# Editing a minibinder against V-type H+-transporting ATPase subunit F

The target is V-type H+-transporting ATPase subunit F (ATPVF, ntpF).

Target sequence: MRIVAIGSRVFTTSFQLGGVEGLKVDISLEALTEINKLIEKNDVGLILLSDDIAKDIQKKLIEIRAKTPIPLIFELPTPGSKKKKIDYRALFNQSLGV

Starting minibinder: SIAKFRLLAFLLRMIAKGNKKKIKELKKEVGEEEEDMFEHIEDTYQEIKDLLEELEDGDDDILIEIVKKILDLVYDIADLVVVLENN

The predicted pose of the binder on its target:
Amino acid sequence: MRIVAIGSRVFTTSFQLGGVEGLKVDISLEALTEINKLIEKNDVGLILLSDDIAKDIQKKLIEIRAKTPIPLIFELPTPGSKKKKIDYRALFNQSLGV
Amino acid sequence: SIAKFRLLAFLLRMIAKGNKKKIKELKKEVGEEEEDMFEHIEDTYQEIKDLLEELEDGDDDILIEIVKKILDLVYDIADLVVVLENN
């Protein structure tokens, strides 16, 4: 099972250097297309999605999480943005479900 | 669910295993000026491995700590990526 990071070049490069495969996207519609492809291929266990991309497709992400238990989806801040505090408990609960 | 817990734990173990090569390559590119940061990165990797050895099924607090440390690590790496791009 694979881990795939989806986001801007800085987002994907940072995760690639951490050992995670990256898919660069410029807009939220591209991200949704790639997520649906990854779900269909069924070989990805975790998607790391930049939050600037995720904010525009929240309704679709809710639907995907409800219908598709795998892959897990983490919505994460883009590196270099203003320092955001990550609520790690909320991230865990959102991604692992109930 | 315990199945999702175990999947995440497995994937985080994969991340912890694969990072050393890429960090070595990054260190070579950035140079020794950032040695304190690379020492911190190495220490964080060791902390992640130690937590993974302690992890038991259903121990959400330890799994969340591992996620936190992996993300802290990636954001530290991102700072180095920004340094490279500005040089």

Every structure and binding outcome here is a computational prediction, and none comes from an assay.

## L7Q

L7Q, in the binder's first helix, is computed to be neutral. Glutamine rests against target I70 as leucine did, perhaps because its methylene groups offer enough nonpolar surface. Elsewhere, binder A78 loses touch with target P79. The starting design remains the current lead.

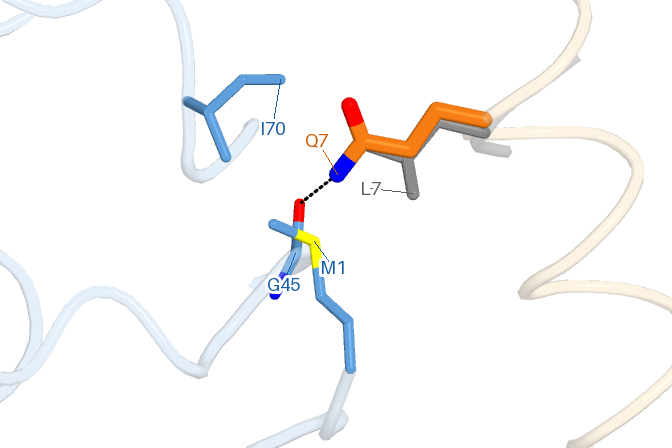
L7Q beside target M1, G45 and I70, with the old side chain in gray, the new one in orange and target residues in blue. Throughout, dashed lines are the polar contacts of just the one model drawn; the text follows the consensus of the predictions, so the two can differ.

## M14K and I23Q

Together, M14K and I23Q in the first helix are computed to be favorable. Binder M14 only grazed target M1, whereas lysine donates a hydrogen bond to that residue's backbone. Position 23 has no lasting target contact with either side chain. The new bond is a tempting explanation, but this variant cannot separate the edits. Both enter the current lead.

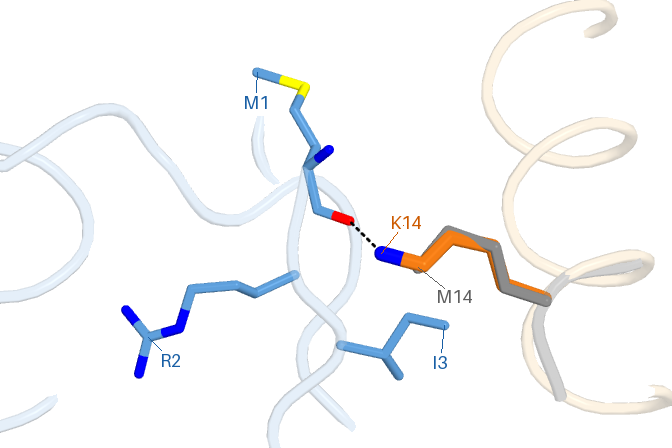
M14K beside target M1, R2 and I3.

## L7Q and F10Y

Pairing L7Q with F10Y is computed to be unfavorable. In the current lead, binder L7 touches target M1, G45 and I70, and glutamine keeps only I70. Binder residue 10 skims target M1 with or without the hydroxyl, and several contacts farther away rearrange. Leucine may have more to lose here than in the starting design, though F10Y could also be responsible. Neither edit is kept.

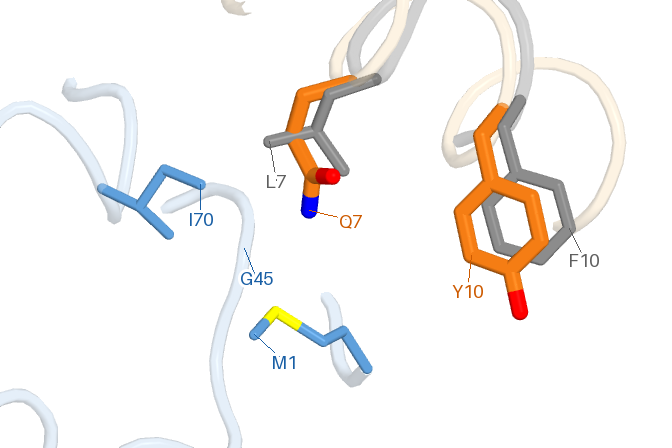
L7Q and F10Y with target M1, G45 and I70.

## N19L

N19L, in the first helix, is computed to be strongly favorable. Asparagine lay against target G18 and hydrogen-bonded to its backbone. Leucine gives up that bond but covers both L17 and G18. Glycine leaves an open patch beside the target's leucine, and burying it probably repays the loss of a bond that water can also supply.

Changes extend across the interface: binder F5 gains target F92 and L96, for example, while binder D72 loses its hydrogen bond to target Y88. The benefit may therefore not be purely local. N19L joins the current lead.

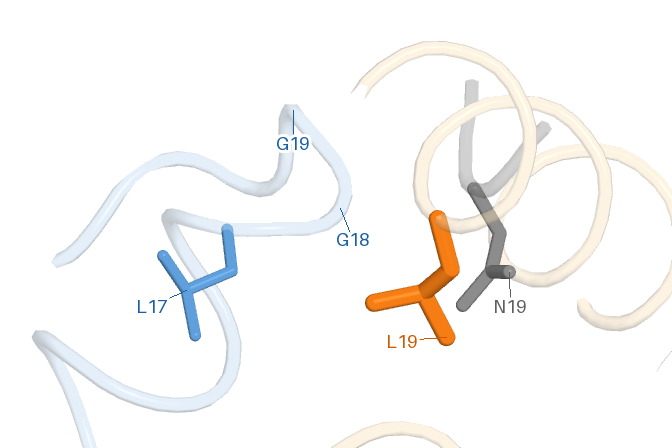
N19L beside target L17, G18 and G19.

## S1W

At the binder's N-terminus, S1W is computed to be strongly unfavorable. Serine hardly reached target L96, while tryptophan lies against L96 and V98. Meanwhile, binder F5 loses target L96 and binder Y75 loses target P79. The bulky ring may disturb how the binder sits, although the contacts do not explain so large a penalty. S1 stays.

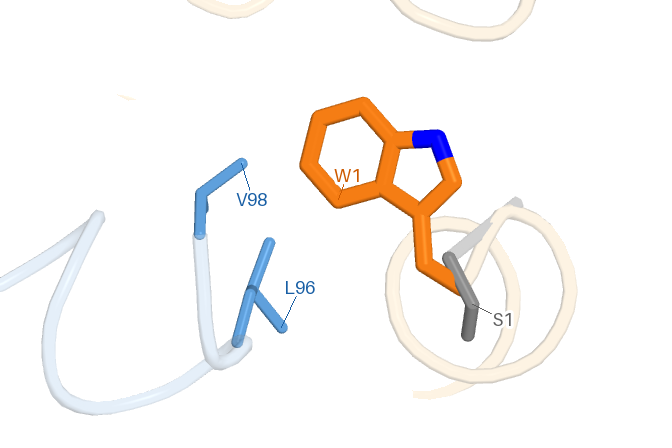
S1W beside target L96 and V98.

## L71K

L71K, in the third helix, is computed to be favorable. Leucine touched target F15, L76, P77 and Y88. Lysine lets go of F15 and L76, keeps P77 and Y88, and adds a hydrogen bond to Y88. Its hydrocarbon stem and polar tip plausibly suit a tyrosine, which offers both a ring and a hydroxyl.

Nearby, binder Y75 picks up target S14 and F15, and binder I64 regains target Y88. Binder F5 loses its recent contacts and binder L19 slips off target L17, so the gain comes with trade-offs. The current lead takes on L71K.

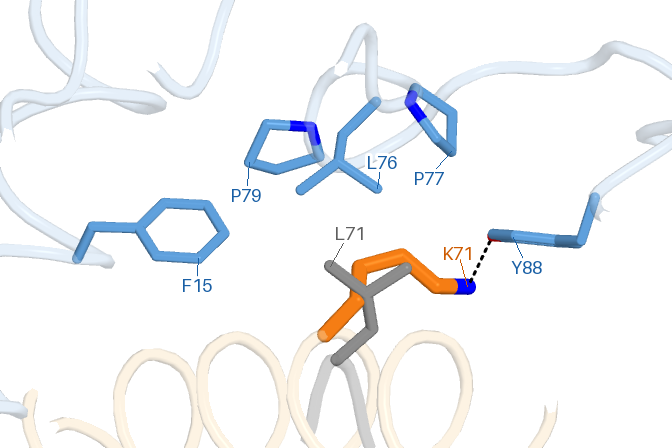
L71K among target F15, L76, P77, P79 and Y88.

## L11K

The first-helix edit L11K is computed to be strongly unfavorable. Leucine sat against a nonpolar patch formed by target I3, G45 and L46. Lysine leaves it and touches only target M1. Binder L7 also loses target G45, and binder K14 loses its backbone hydrogen bond. A likely reason is that this patch offers nothing to compensate a buried charge. L11 is retained.

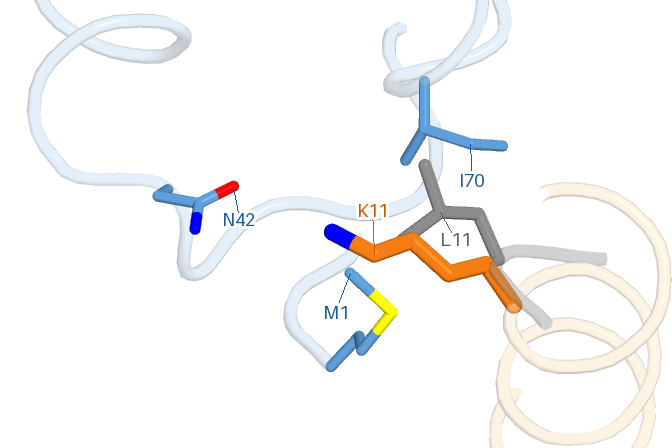
L11K with target M1, N42 and I70, showing the old binder laid onto the new pose.

## E33S and V67I

The combination of E33S and V67I is computed to make no appreciable difference. Position 33, in the second helix, has no steady contact with the target before or after. In the third helix, isoleucine meets target F74 just as valine did, so its extra carbon finds no new partner. The current lead is unchanged.

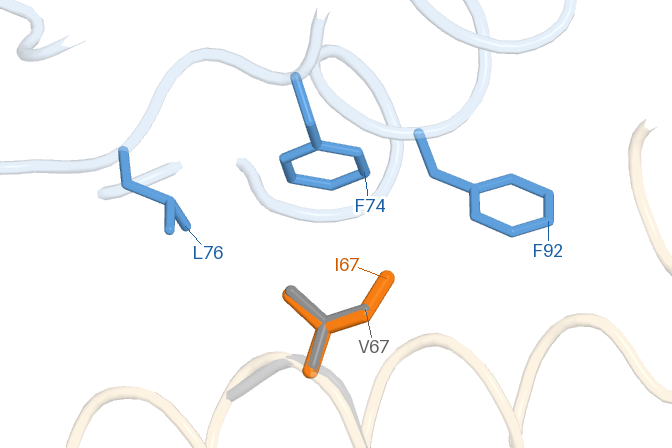
V67I beside target F74, L76 and F92.

## L11F and Y75M

L11F with Y75M is computed to be unfavorable. Phenylalanine keeps leucine's contacts with target I3, G45 and L46 and adds M1. In the third helix, binder Y75 touched target S14, F15, T78 and P79 and hydrogen-bonded to the backbone of P77. Methionine holds only P79, and neighboring binder K71 loses target Y88.

Removing the tyrosine's ring and hydroxyl looks like the greater cost, but crowding by phenylalanine cannot be excluded. Both edits are dropped.

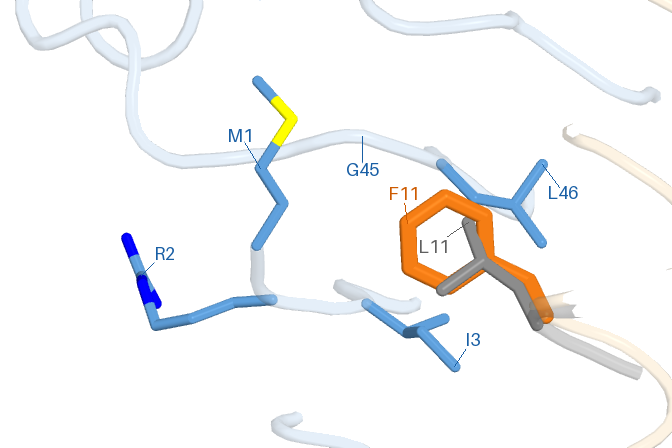
L11F beside target M1, R2, I3, G45 and L46.

## D61I

For D61I, in the third helix, the computed effect is neutral. Aspartate formed a salt bridge with target R89, which isoleucine only brushes. Binder D60 now forms that bridge instead, which may explain why the loss costs so little. The current lead keeps D61.

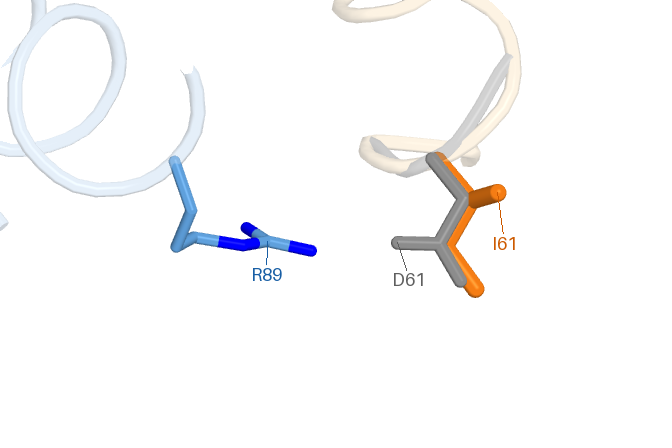
D61I beside target R89.

## V74T

V74T, also in the third helix, is computed to be strongly unfavorable. Valine nestled against target S14 and F15. The variant yields no reliable binding pose, so threonine's contacts cannot be described. The two side chains have nearly the same shape, but threonine replaces a methyl with a hydroxyl, which may be costly to bury against phenylalanine. V74 stays.

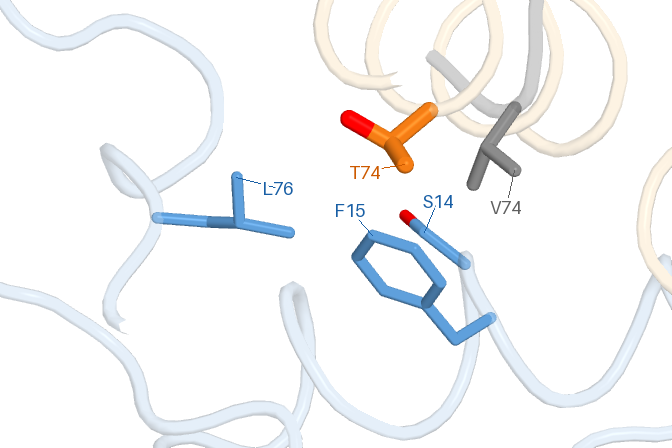
V74T with target S14, F15 and L76, showing the variant laid onto the earlier design's pose.

## K14M

Restoring methionine with K14M is computed to be neutral. The hydrogen bond to the backbone of target M1 disappears, and methionine only glances off target I3. That bond thus seems dispensable in the current lead, which cautions against crediting it for the earlier gain from M14K and I23Q. K14 remains.

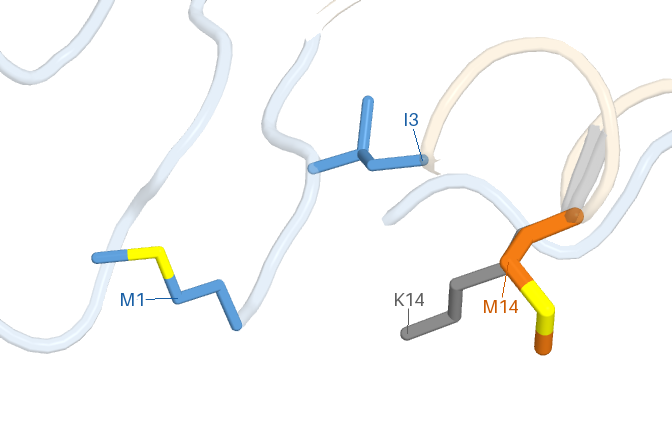
K14M beside target M1 and I3.

## L11Q and D61R

Applied together, L11Q and D61R are computed to leave binding about the same. Glutamine loses target G45 but keeps I3 and L46 and hydrogen-bonds to the backbone of M1. Unlike lysine, this uncharged side chain stays on the patch. Arginine at binder position 61 makes little contact with target R89, and binder D60 again takes over the salt bridge. Neither edit is adopted.

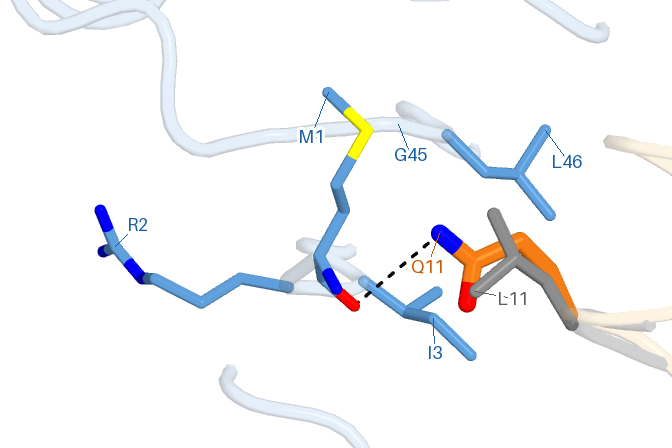
L11Q beside target M1, R2, I3, G45 and L46.

## L8Y

In the first helix, L8Y is computed to be strongly unfavorable. Leucine fitted against target L46, F74 and F92. Tyrosine keeps these, extends to L72, S95 and L96, and hydrogen-bonds to S95. Elsewhere some contacts appear, while binder L7 loses target G45.

The added contacts do not account for the outcome. One possibility is that the large, rigid ring strains a hydrophobic pocket that leucine already fills. L8 is kept.

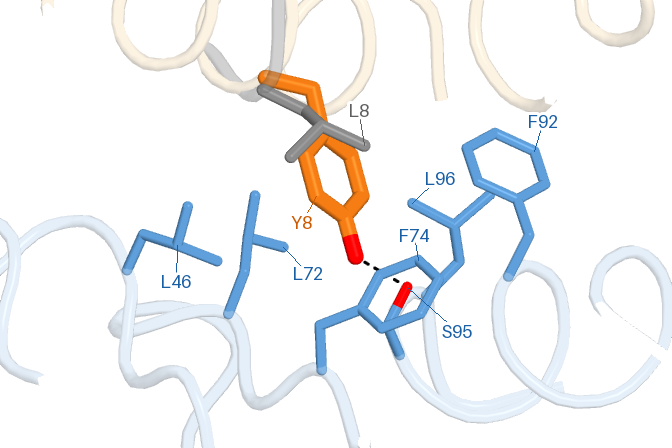
L8Y among target L46, L72, F74, F92, S95 and L96.

## D61N

D61N is computed to have little effect. Asparagine replaces the salt bridge to target R89 with a hydrogen bond, and binder D60 once more supplies the charge pairing. As with isoleucine and arginine, the neighboring acid appears to compensate. The current lead stands.

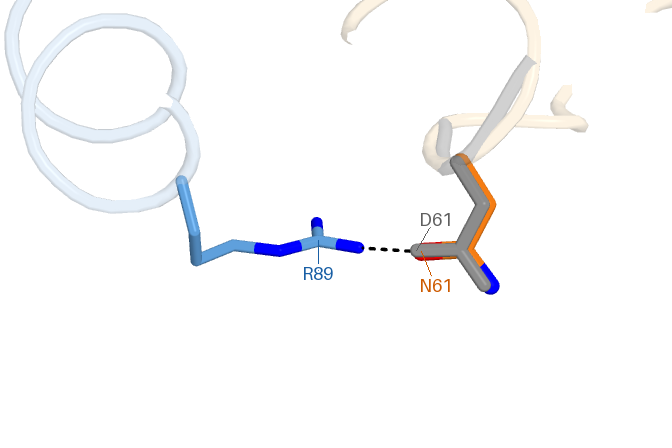
D61N beside target R89.

## L11N

The computed outcome of L11N is neutral. Asparagine keeps target I3 and L46 and loses G45, while binder K14 gains contact with target I3. Together with the glutamine variant, this suggests that the site tolerates polarity without charge. The edit is not carried forward.

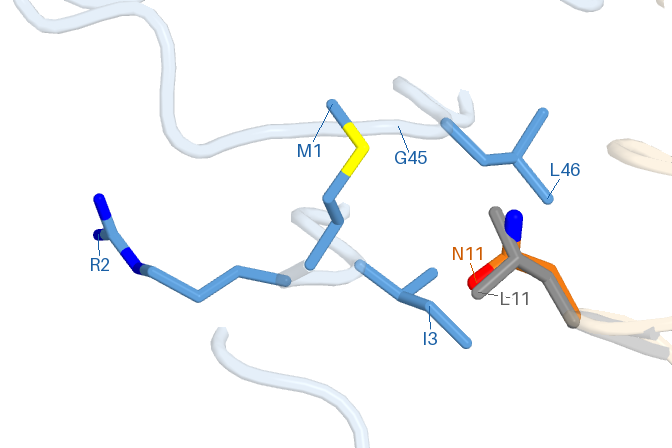
L11N beside target M1, R2, I3, G45 and L46.

## The final design

The best design overall carries M14K, N19L, I23Q and L71K. It is computed to be far more favorable than the start, and its interface is predicted with confidence.

Final sequence: SIAKFRLLAFLLRKIAKGLKKKQKELKKEVGEEEEDMFEHIEDTYQEIKDLLEELEDGDDDILIEIVKKIKDLVYDIADLVVVLENN

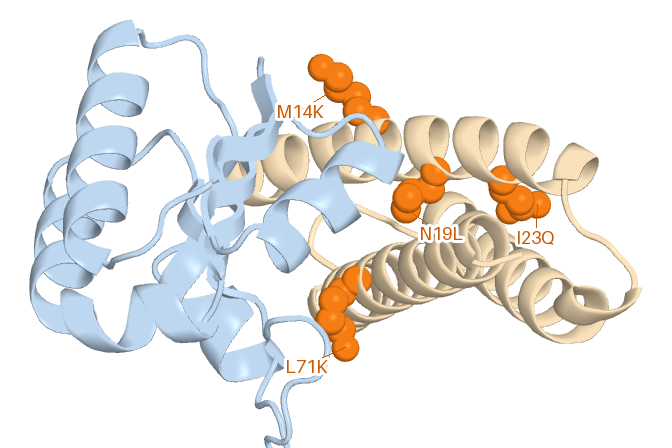
The whole final complex, with the target in pale blue, the binder in pale orange and side chains that differ from the start as orange spheres.

## What this target wants from a binder

The predictions favor a largely nonpolar interface carried by the binder's first and third helices. In the first, they favor leucine at position 8 against target L46, F74 and F92, and leucine at 19 over target G18. Position 11, facing target I3 and L46, accepts leucine or an uncharged amide. Leucine at 7, beside target I70, is the safer choice, while 14 accepts lysine or methionine.

In the third helix, they favor valine at 74 against target S14 and F15, and lysine at 71 to touch and hydrogen-bond with target Y88. Tyrosine at 75, bonded to the backbone of target P77, looks worth keeping, although it was never edited alone. Position 61 is permissive, at least while binder D60 can pair with target R89.

The predictions disfavor lysine at binder position 11, threonine at 74, tyrosine at 8 and tryptophan at 1. The last two show that a bigger side chain can touch more of this target and still weaken predicted binding.